Mutations in a minibinder against the autoproteolytic subunit of DNA polymerase V

Target sequence: MSLHLHPPIPAALEAKSLYLPVMGVSVSAGFPSPAEDWAEERVDLNQRYVQHPEATFYFTVAGDSMVSSLAERSIPDGATLIVDRALSAKHDDIVVAVIDGDFTVKRLYCRGARLALIAENPVYPPIVLGEEQELSIWGVVTAWIARPR

Starting binder sequence: SEEERKEEAELGLRMIQYLMVDFYEDGSDEEYEELMQMFKELAEKYPEFLKQINKLKEAVEKKYEEAQQ

The two are predicted to dock like this:
Amino acid sequence: MSLHLHPPIPAALEAKSLYLPVMGVSVSAGFPSPAEDWAEERVDLNQRYVQHPEATFYFTVAGDSMVSSLAERSIPDGATLIVDRALSAKHDDIVVAVIDGDFTVKRLYCRGARLALIAENPVYPPIVLGEEQELSIWGVVTAWIARPR
Amino acid sequence: SEEERKEEAELGLRMIQYLMVDFYEDGSDEEYEELMQMFKELAEKYPEFLKQINKLKEAVEKKYEEAQQ
């Protein structure tokens, strides 16, 4: 079974800006005074991670094809992918592709004349893109969100 | 450590996958034999991962047999 994604959900078209503080600014040597004006970085995650809202979709990962013991590469079952259709895919990008009408998430292998889709889970063989299979790179995964629960 | 061995085995399997891309494109006897040797060496070094290794090996064997017809 090659279905590893739930159907796409478009990014919110009318998301209200929500700037929240980024904690981690060093509180050096003492107490910050409540009356002191000190800058705190504030971040809206949509602004940071959704570069092209009109071309951005969220996918929920199903299954273990992107699970790896190499933690920095592992995308677990249930993770939310942020997928940008305005980007051109490059070698080693994680992409969402359509193969015979089904969405899948894989790492793109594109070196020289070789083009393939490789699961992060090594038990899945590479998918070499032949002329008989209908394949399109649907979008580039720019980030994902995994929850501890 | 057990975690280090798992990471090492996965890196080995990833190198195998890269050669599988070449083999799926070329179909050469040389690449097939190289893959079989890599599977053998990985299985000898990491027998606890034999199931995972054999899943890829079977895919390579199937592809090779199809090319012989």

The target was the autoproteolytic subunit of the error-prone translesion DNA polymerase V from Neisseriales, and the binder was a helical design of 69 residues. All structures and outcomes were computed predictions, not experimental measurements.

The target site consisted largely of two loops, S68 to L70 and A119 to V128, together with R73 on a helix and Y109, R114, A116 and I118 on strands. Binder helix 1 spanned the site, while helix 3 rested against target P122, V123 and P125. Residues cited with numbers below 60 are the binder's, and all others are the target's. Each step was made from, and compared with, the best design so far, called the reference.

Step 1 introduced K6E/R14M/D22F in helix 1. K6 had touched target S69, R14 had formed a salt bridge and a backbone hydrogen bond with target E120, and D22 had paired with target R114. Predicted affinity fell. E6 still touched S69, while M14 lay against L70 and F22 against R114. Trading two salt bridges for packing probably outweighed a new bridge from binder E25 to R114.

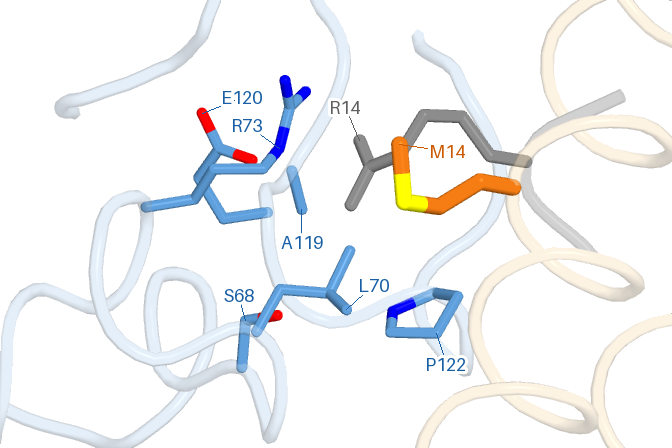
R14M near target L70, R73 and E120, with the old side chain gray, the new one orange and target residues blue. Dashes in these pictures mark polar contacts in a single prediction; the description keeps to bonds found in a majority of the models.

Step 2 combined E10A/L11V/K55E. E10 had hydrogen-bonded to target S68 and S69, L11 had rested on L70, and K55 in helix 3 had grazed V123. The predicted effect was strongly negative, and the binder could not be placed reliably. Alanine cannot make the side-chain hydrogen bonds of glutamate, which may have contributed.

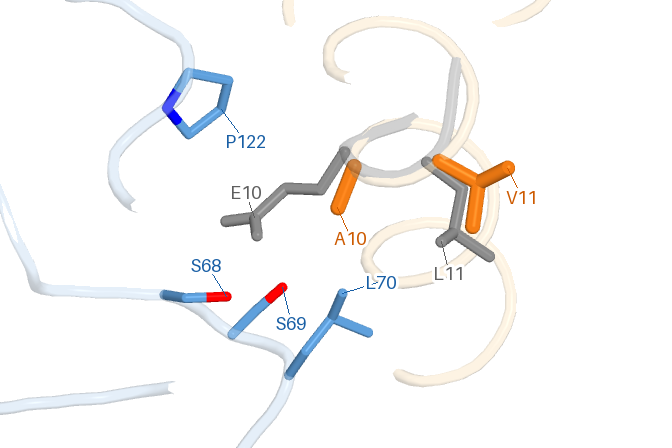
E10A and L11V, overlaid on the reference pose, with target S68, S69, L70 and P122.

In step 3, E10K/Y18W/E25S changed the serine-binding glutamate, the tyrosine lying on target Y109 and I118, and the glutamate against target R114 and V128. Predicted affinity fell sharply. No dependable pose emerged, so charge reversal at position 10 and crowding at position 18 remained only possible causes.

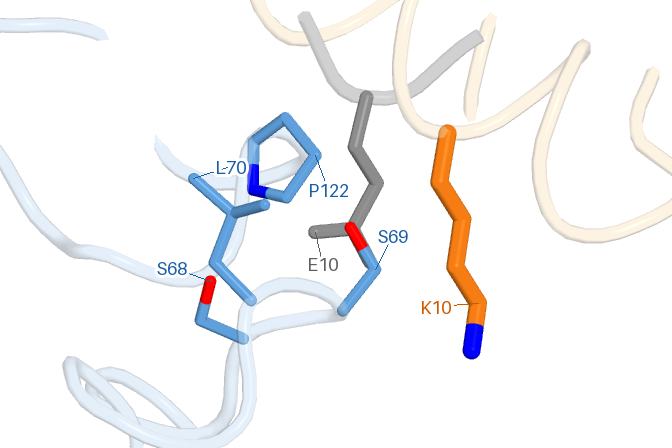
E10K beside target S68, S69, L70 and P122.

Step 4 tested L13M/R14Y/E25Q, at residues that had contacted target P122, E120 and the pair R114 and V128, respectively. The predicted effect was negative. M13 reached V123 as well as P122, and Q25 hydrogen-bonded to R114. Y14 kept the bond to the E120 backbone and gained one to S68, while binder E10 lost its own bond to S68. The new contacts apparently did not make up for that loss and the missing E120 salt bridge.

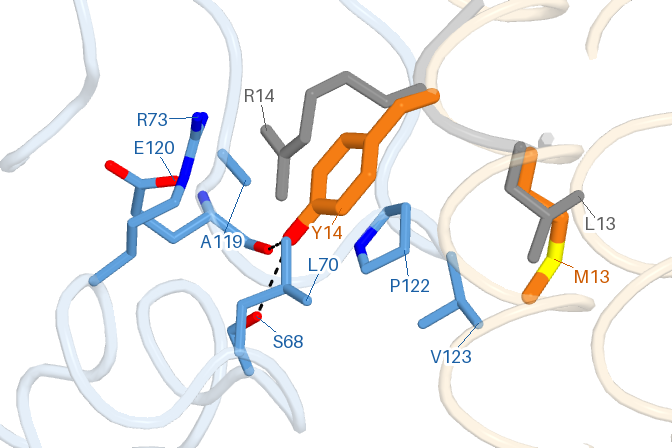
R14Y and L13M with target S68, L70, E120, P122 and V123.

Step 5, E10L/R14P, replaced the side chains bonded to the target serines and to E120. A large drop in predicted affinity followed, with no trustworthy binding geometry. Neither new side chain can form those polar bonds, and proline may also have distorted helix 1.

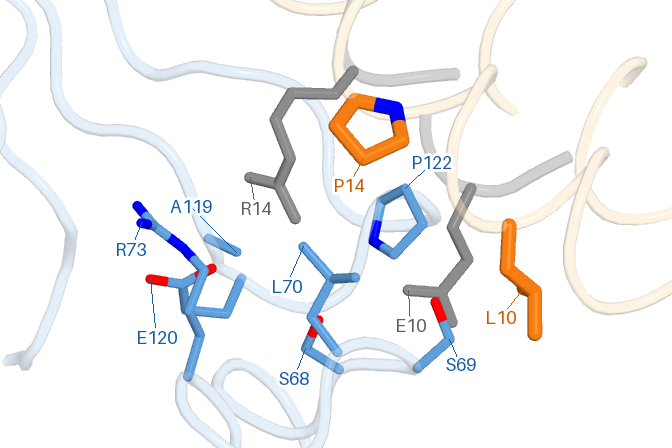
E10L and R14P near target S68, S69, R73 and E120.

Step 6 made E7Q/R14Y/D26E. E7 had leaned on target L70, while R14 and D26 had formed salt bridges with target E120 and R114, respectively. Predicted affinity declined. Q7 added a hydrogen bond to the S69 backbone, E26 kept its bridge, and Y14 again bonded to S68 and the E120 backbone. As in step 4, losing the charge pair with E120 was a plausible cost.

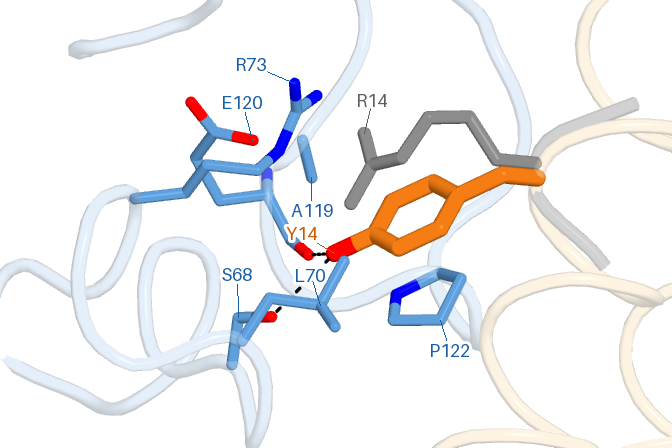
R14Y among target S68, L70, E120 and P122.

In step 7, E10T/R14D/A59V altered the partners of the target serines and E120, along with a helix 3 alanine on target P125. The effect on predicted affinity was negative. T10 touched only L70, D14 formed a salt bridge with R73 in place of E120, and V59 stayed on P125. Contacts shifted elsewhere too: binder Y18 bonded to target D92, while K6 left S69 and M20 left P125. Pairing with R73 seemed insufficient to replace the original polar network.

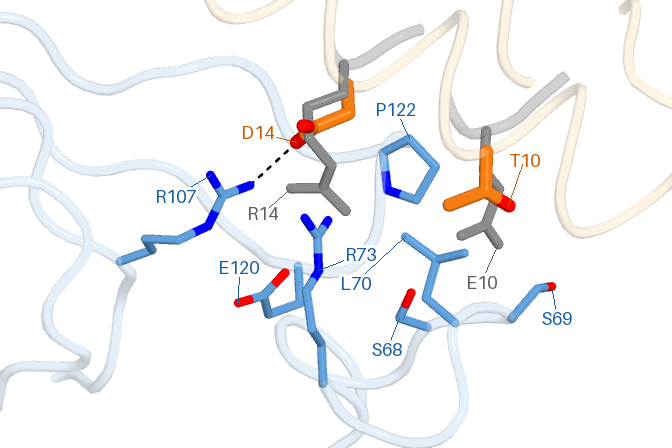
E10T and R14D with target S68, S69, L70, R73 and E120.

Step 8 applied K6S/E10K/R14E to the lysine touching target S69 and the two residues bonded to the serines and E120. Predicted affinity dropped steeply, and the pose became uncertain. E14 may have been repelled by E120, while lysine could not accept hydrogen bonds as E10 could.

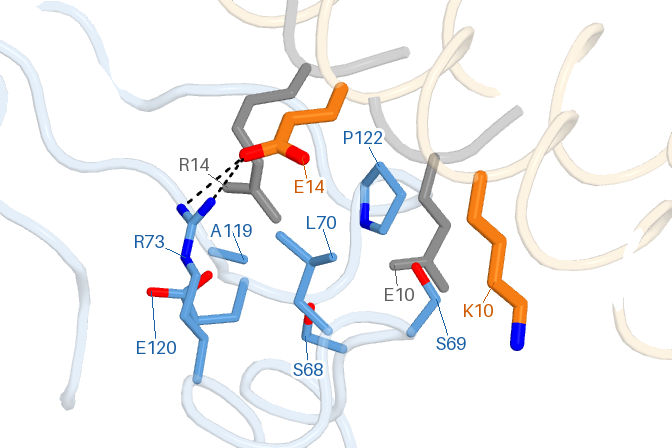
R14E and E10K near target S68, S69, R73 and E120.

Step 9 was E7Y/R14S/D26L, at positions that had rested on target L70 and bridged to target E120 and R114. The predicted effect was large and negative. No reliable contacts could be read, although the removal of charged partners for both E120 and R114 offered a likely reason.

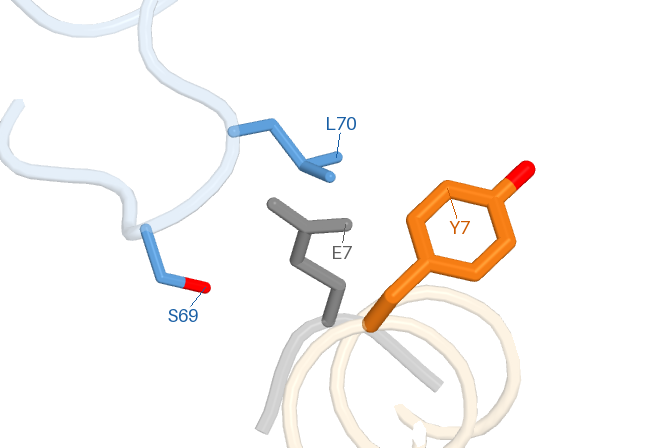
E7Y, superimposed on the reference pose, beside target S69 and L70.

Step 10 introduced E7Q/Q52N/K55R. E7 had contacted target L70, while in helix 3 Q52 had rested on target V123 and K55 had only brushed it. Predicted affinity rose, and this variant replaced the starting design as the reference. Q7 hydrogen-bonded to the S69 backbone and touched both S69 and L70, N52 stayed on V123, and R55 made fuller contact with it. The amide of glutamine can donate a hydrogen bond, and arginine offers a broad surface for packing, so either could have helped. E7Q had also appeared in step 6, where it did not prevent a fall.

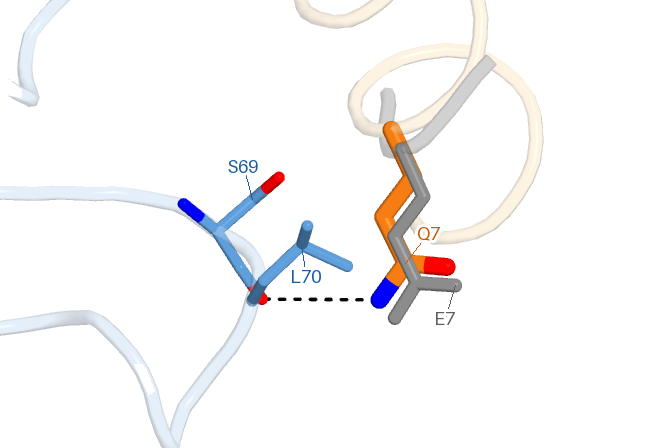
E7Q beside target S69 and L70.

Step 11 made L13M/Y18L in the middle of helix 1, where L13 had touched target P122 and Y18 had covered target Y109 and I118. The predicted effect was positive, and both mutations were carried into the reference. M13 extended to V123, L18 kept only Y109, and binder Q17 gained a hydrogen bond to the A119 backbone. Flexible methionine may have fitted the loop better, or the smaller leucine may have let the helix settle. L13M had made the same contacts in step 4, but there R14 had been replaced as well.

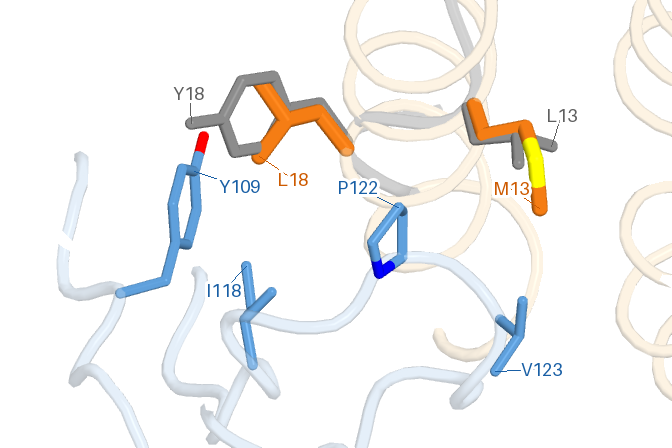
Y18L and L13M with target Y109, I118, P122 and V123.

In step 12, D22Y/E25Q changed two acidic residues at target R114, the first salt-bridged to it and the second lying against it. Predicted affinity fell markedly, leaving no credible pose. Removing two negative charges beside this arginine probably weakened the attraction at that end of helix 1.

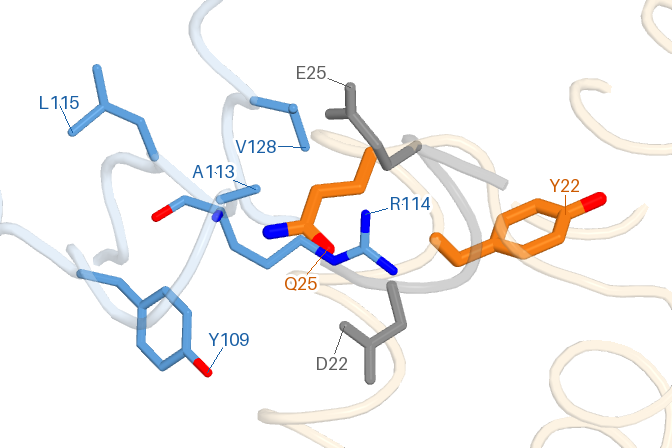
E25Q and D22Y, overlaid on the reference pose, with target Y109, R114 and V128.

Step 13 tested E10D/M13R. In the reference, E10 hydrogen-bonded to the side chain and backbone of target S69, and M13 lay across target P122 and V123. The predicted effect was strongly negative, and the binder's placement was unresolved. Aspartate kept the charge but may have lacked the reach, while arginine put a charge at a nonpolar contact.

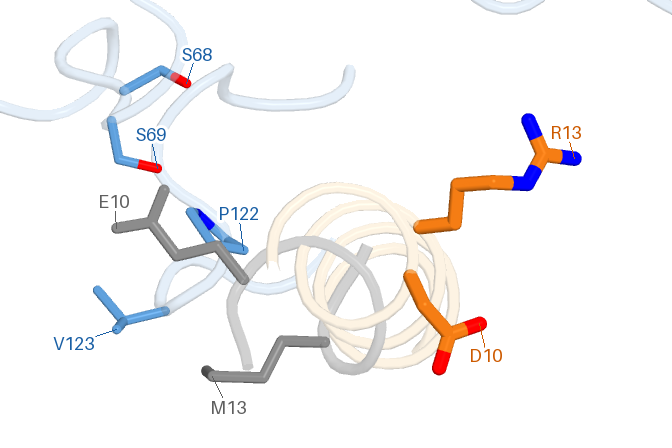
E10D and M13R, placed on the reference pose, with target S68, S69, P122 and V123.

Step 14 combined R14M/D22Y/R55I, replacing the salt-bridge partners of target E120 and R114 and the arginine on target V123. Predicted affinity went down. M14 only skimmed L70, R73 and P122, Y22 lay against R114 and hydrogen-bonded to Y109, and I55 remained on V123. Binder Q17 also lost its bond to A119. As in step 1, neutral contacts seemed a poor exchange for the salt bridges.

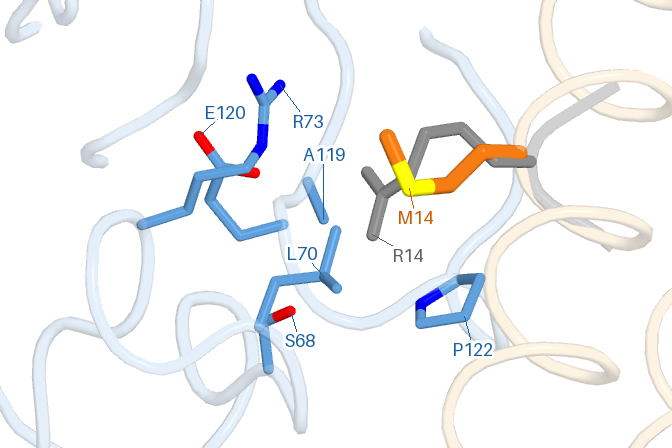
R14M with target L70, R73, E120 and P122.

Step 15 made Q17F/V21G/L56F. Q17 had bonded to the backbone of target A119 and Y124, V21 had sat among Y109, R114, A116 and P126, and L56 had lain along P122 to P125. The loss of predicted affinity was large, and no pose could be assigned with confidence. Lost hydrogen bonds, a gap and a less stable helix from glycine, or excess bulk from phenylalanine could each have contributed.

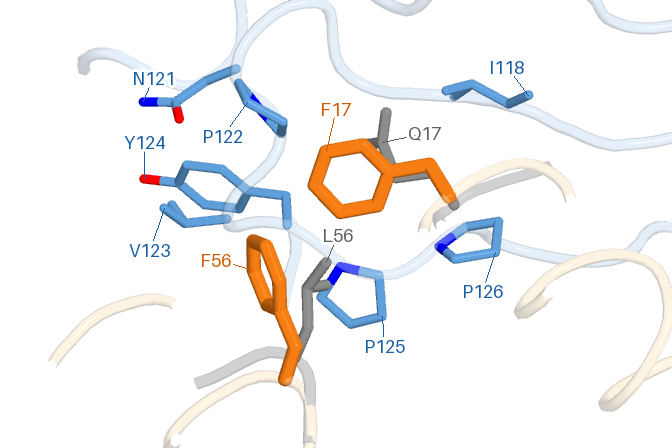
Q17F and L56F, superimposed on the reference pose, with target I118 and N121 to P126.

Step 16, Q17H/E25N, changed the backbone-binding glutamine and the glutamate against target R114. Predicted affinity fell sharply. H17 bonded to the backbone of P122 and Y124, rather than A119 and Y124, and touched I118, P122 and P126, while N25 stayed on R114. The altered bonding and lost charge may have mattered, but the contacts did not explain the size of the fall.

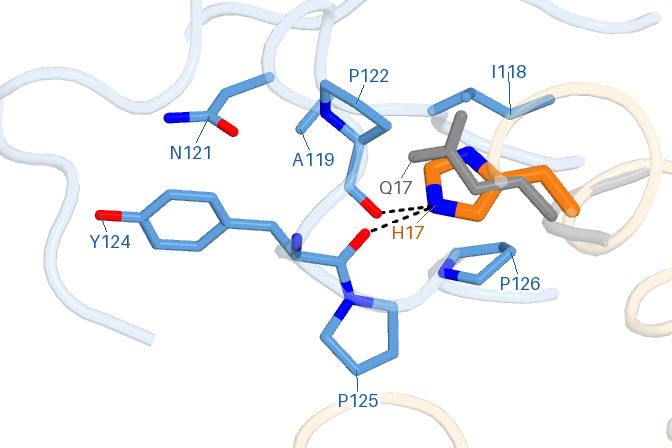
Q17H among target I118, A119, P122, Y124 and P126.

In step 17, R14Y/Q17H/N52Q replaced the residues engaging target E120, the backbone of A119 and Y124, and V123. The predicted effect was heavily negative, with no reliable model of the complex. Because the starting design had accommodated Q52, the disruption of polar bonds at positions 14 and 17 was the likelier cause.

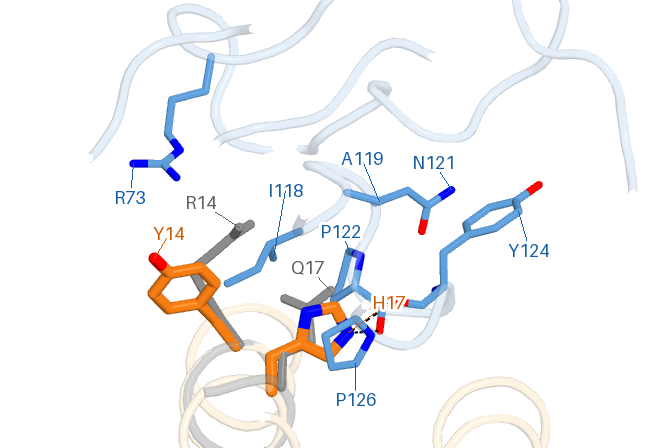
Q17H and R14Y near target R73, A119, P122 and Y124.

Step 18 introduced Q7L/E10H/D22Y. Q7 and E10 had both hydrogen-bonded to target S69, and D22 had paired with target R114. Predicted affinity dropped far below that of the reference. L7 rested on L70, H10 touched S68, S69 and P122 without hydrogen bonding, and Y22 bonded to Y109 while lying against R114. Binder K6 and L18 lost contact with S69 and Y109, respectively. Giving up polar anchors at both ends of helix 1 probably accounted for the result.

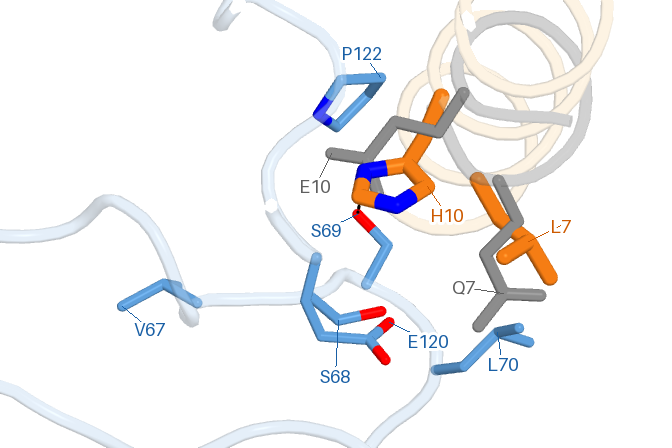
E10H and Q7L with target S68, S69, L70 and P122.

The best design was the reference established in step 11, carrying E7Q/L13M/Y18L/Q52N/K55R. Its predicted affinity was far above that of the starting design, and its interface was modelled with confidence.

Final binder sequence: SEEERKQEAELGMRMIQLLMVDFYEDGSDEEYEELMQMFKELAEKYPEFLKNINRLKEAVEKKYEEAQQ

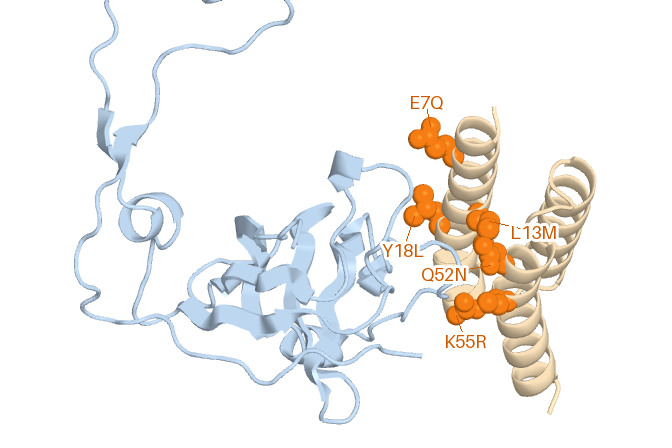
The whole final complex, with the target pale blue, the binder pale orange and side chains that differ from the start as orange spheres.

Every step changed several residues, so preferences at single positions were inferences. The predictions favored a helix 1 with polar anchors along its length: glutamate at position 10 for target S69, arginine at 14 for target E120 despite the nearby positive charge of R73, and glutamine at 17 for the backbone of target A119 and Y124. Acidic residues at 22, 25 and 26 suited target R114. Nonpolar binder residues M20, V21, L56 and A59 covered the target's proline-rich loop and adjacent strands, with Y24 on V128, although these positions were varied little or not at all.

With those anchors intact, the predictions favored glutamine at 7 by target S69 together with asparagine at 52 and arginine at 55 on V123, and methionine at 13 on P122 and V123 together with leucine at 18 on Y109. They disfavored every combination that replaced E10, R14 or Q17, put an aromatic residue at 22, or removed the charge at 25, even when the new side chains found contacts of their own.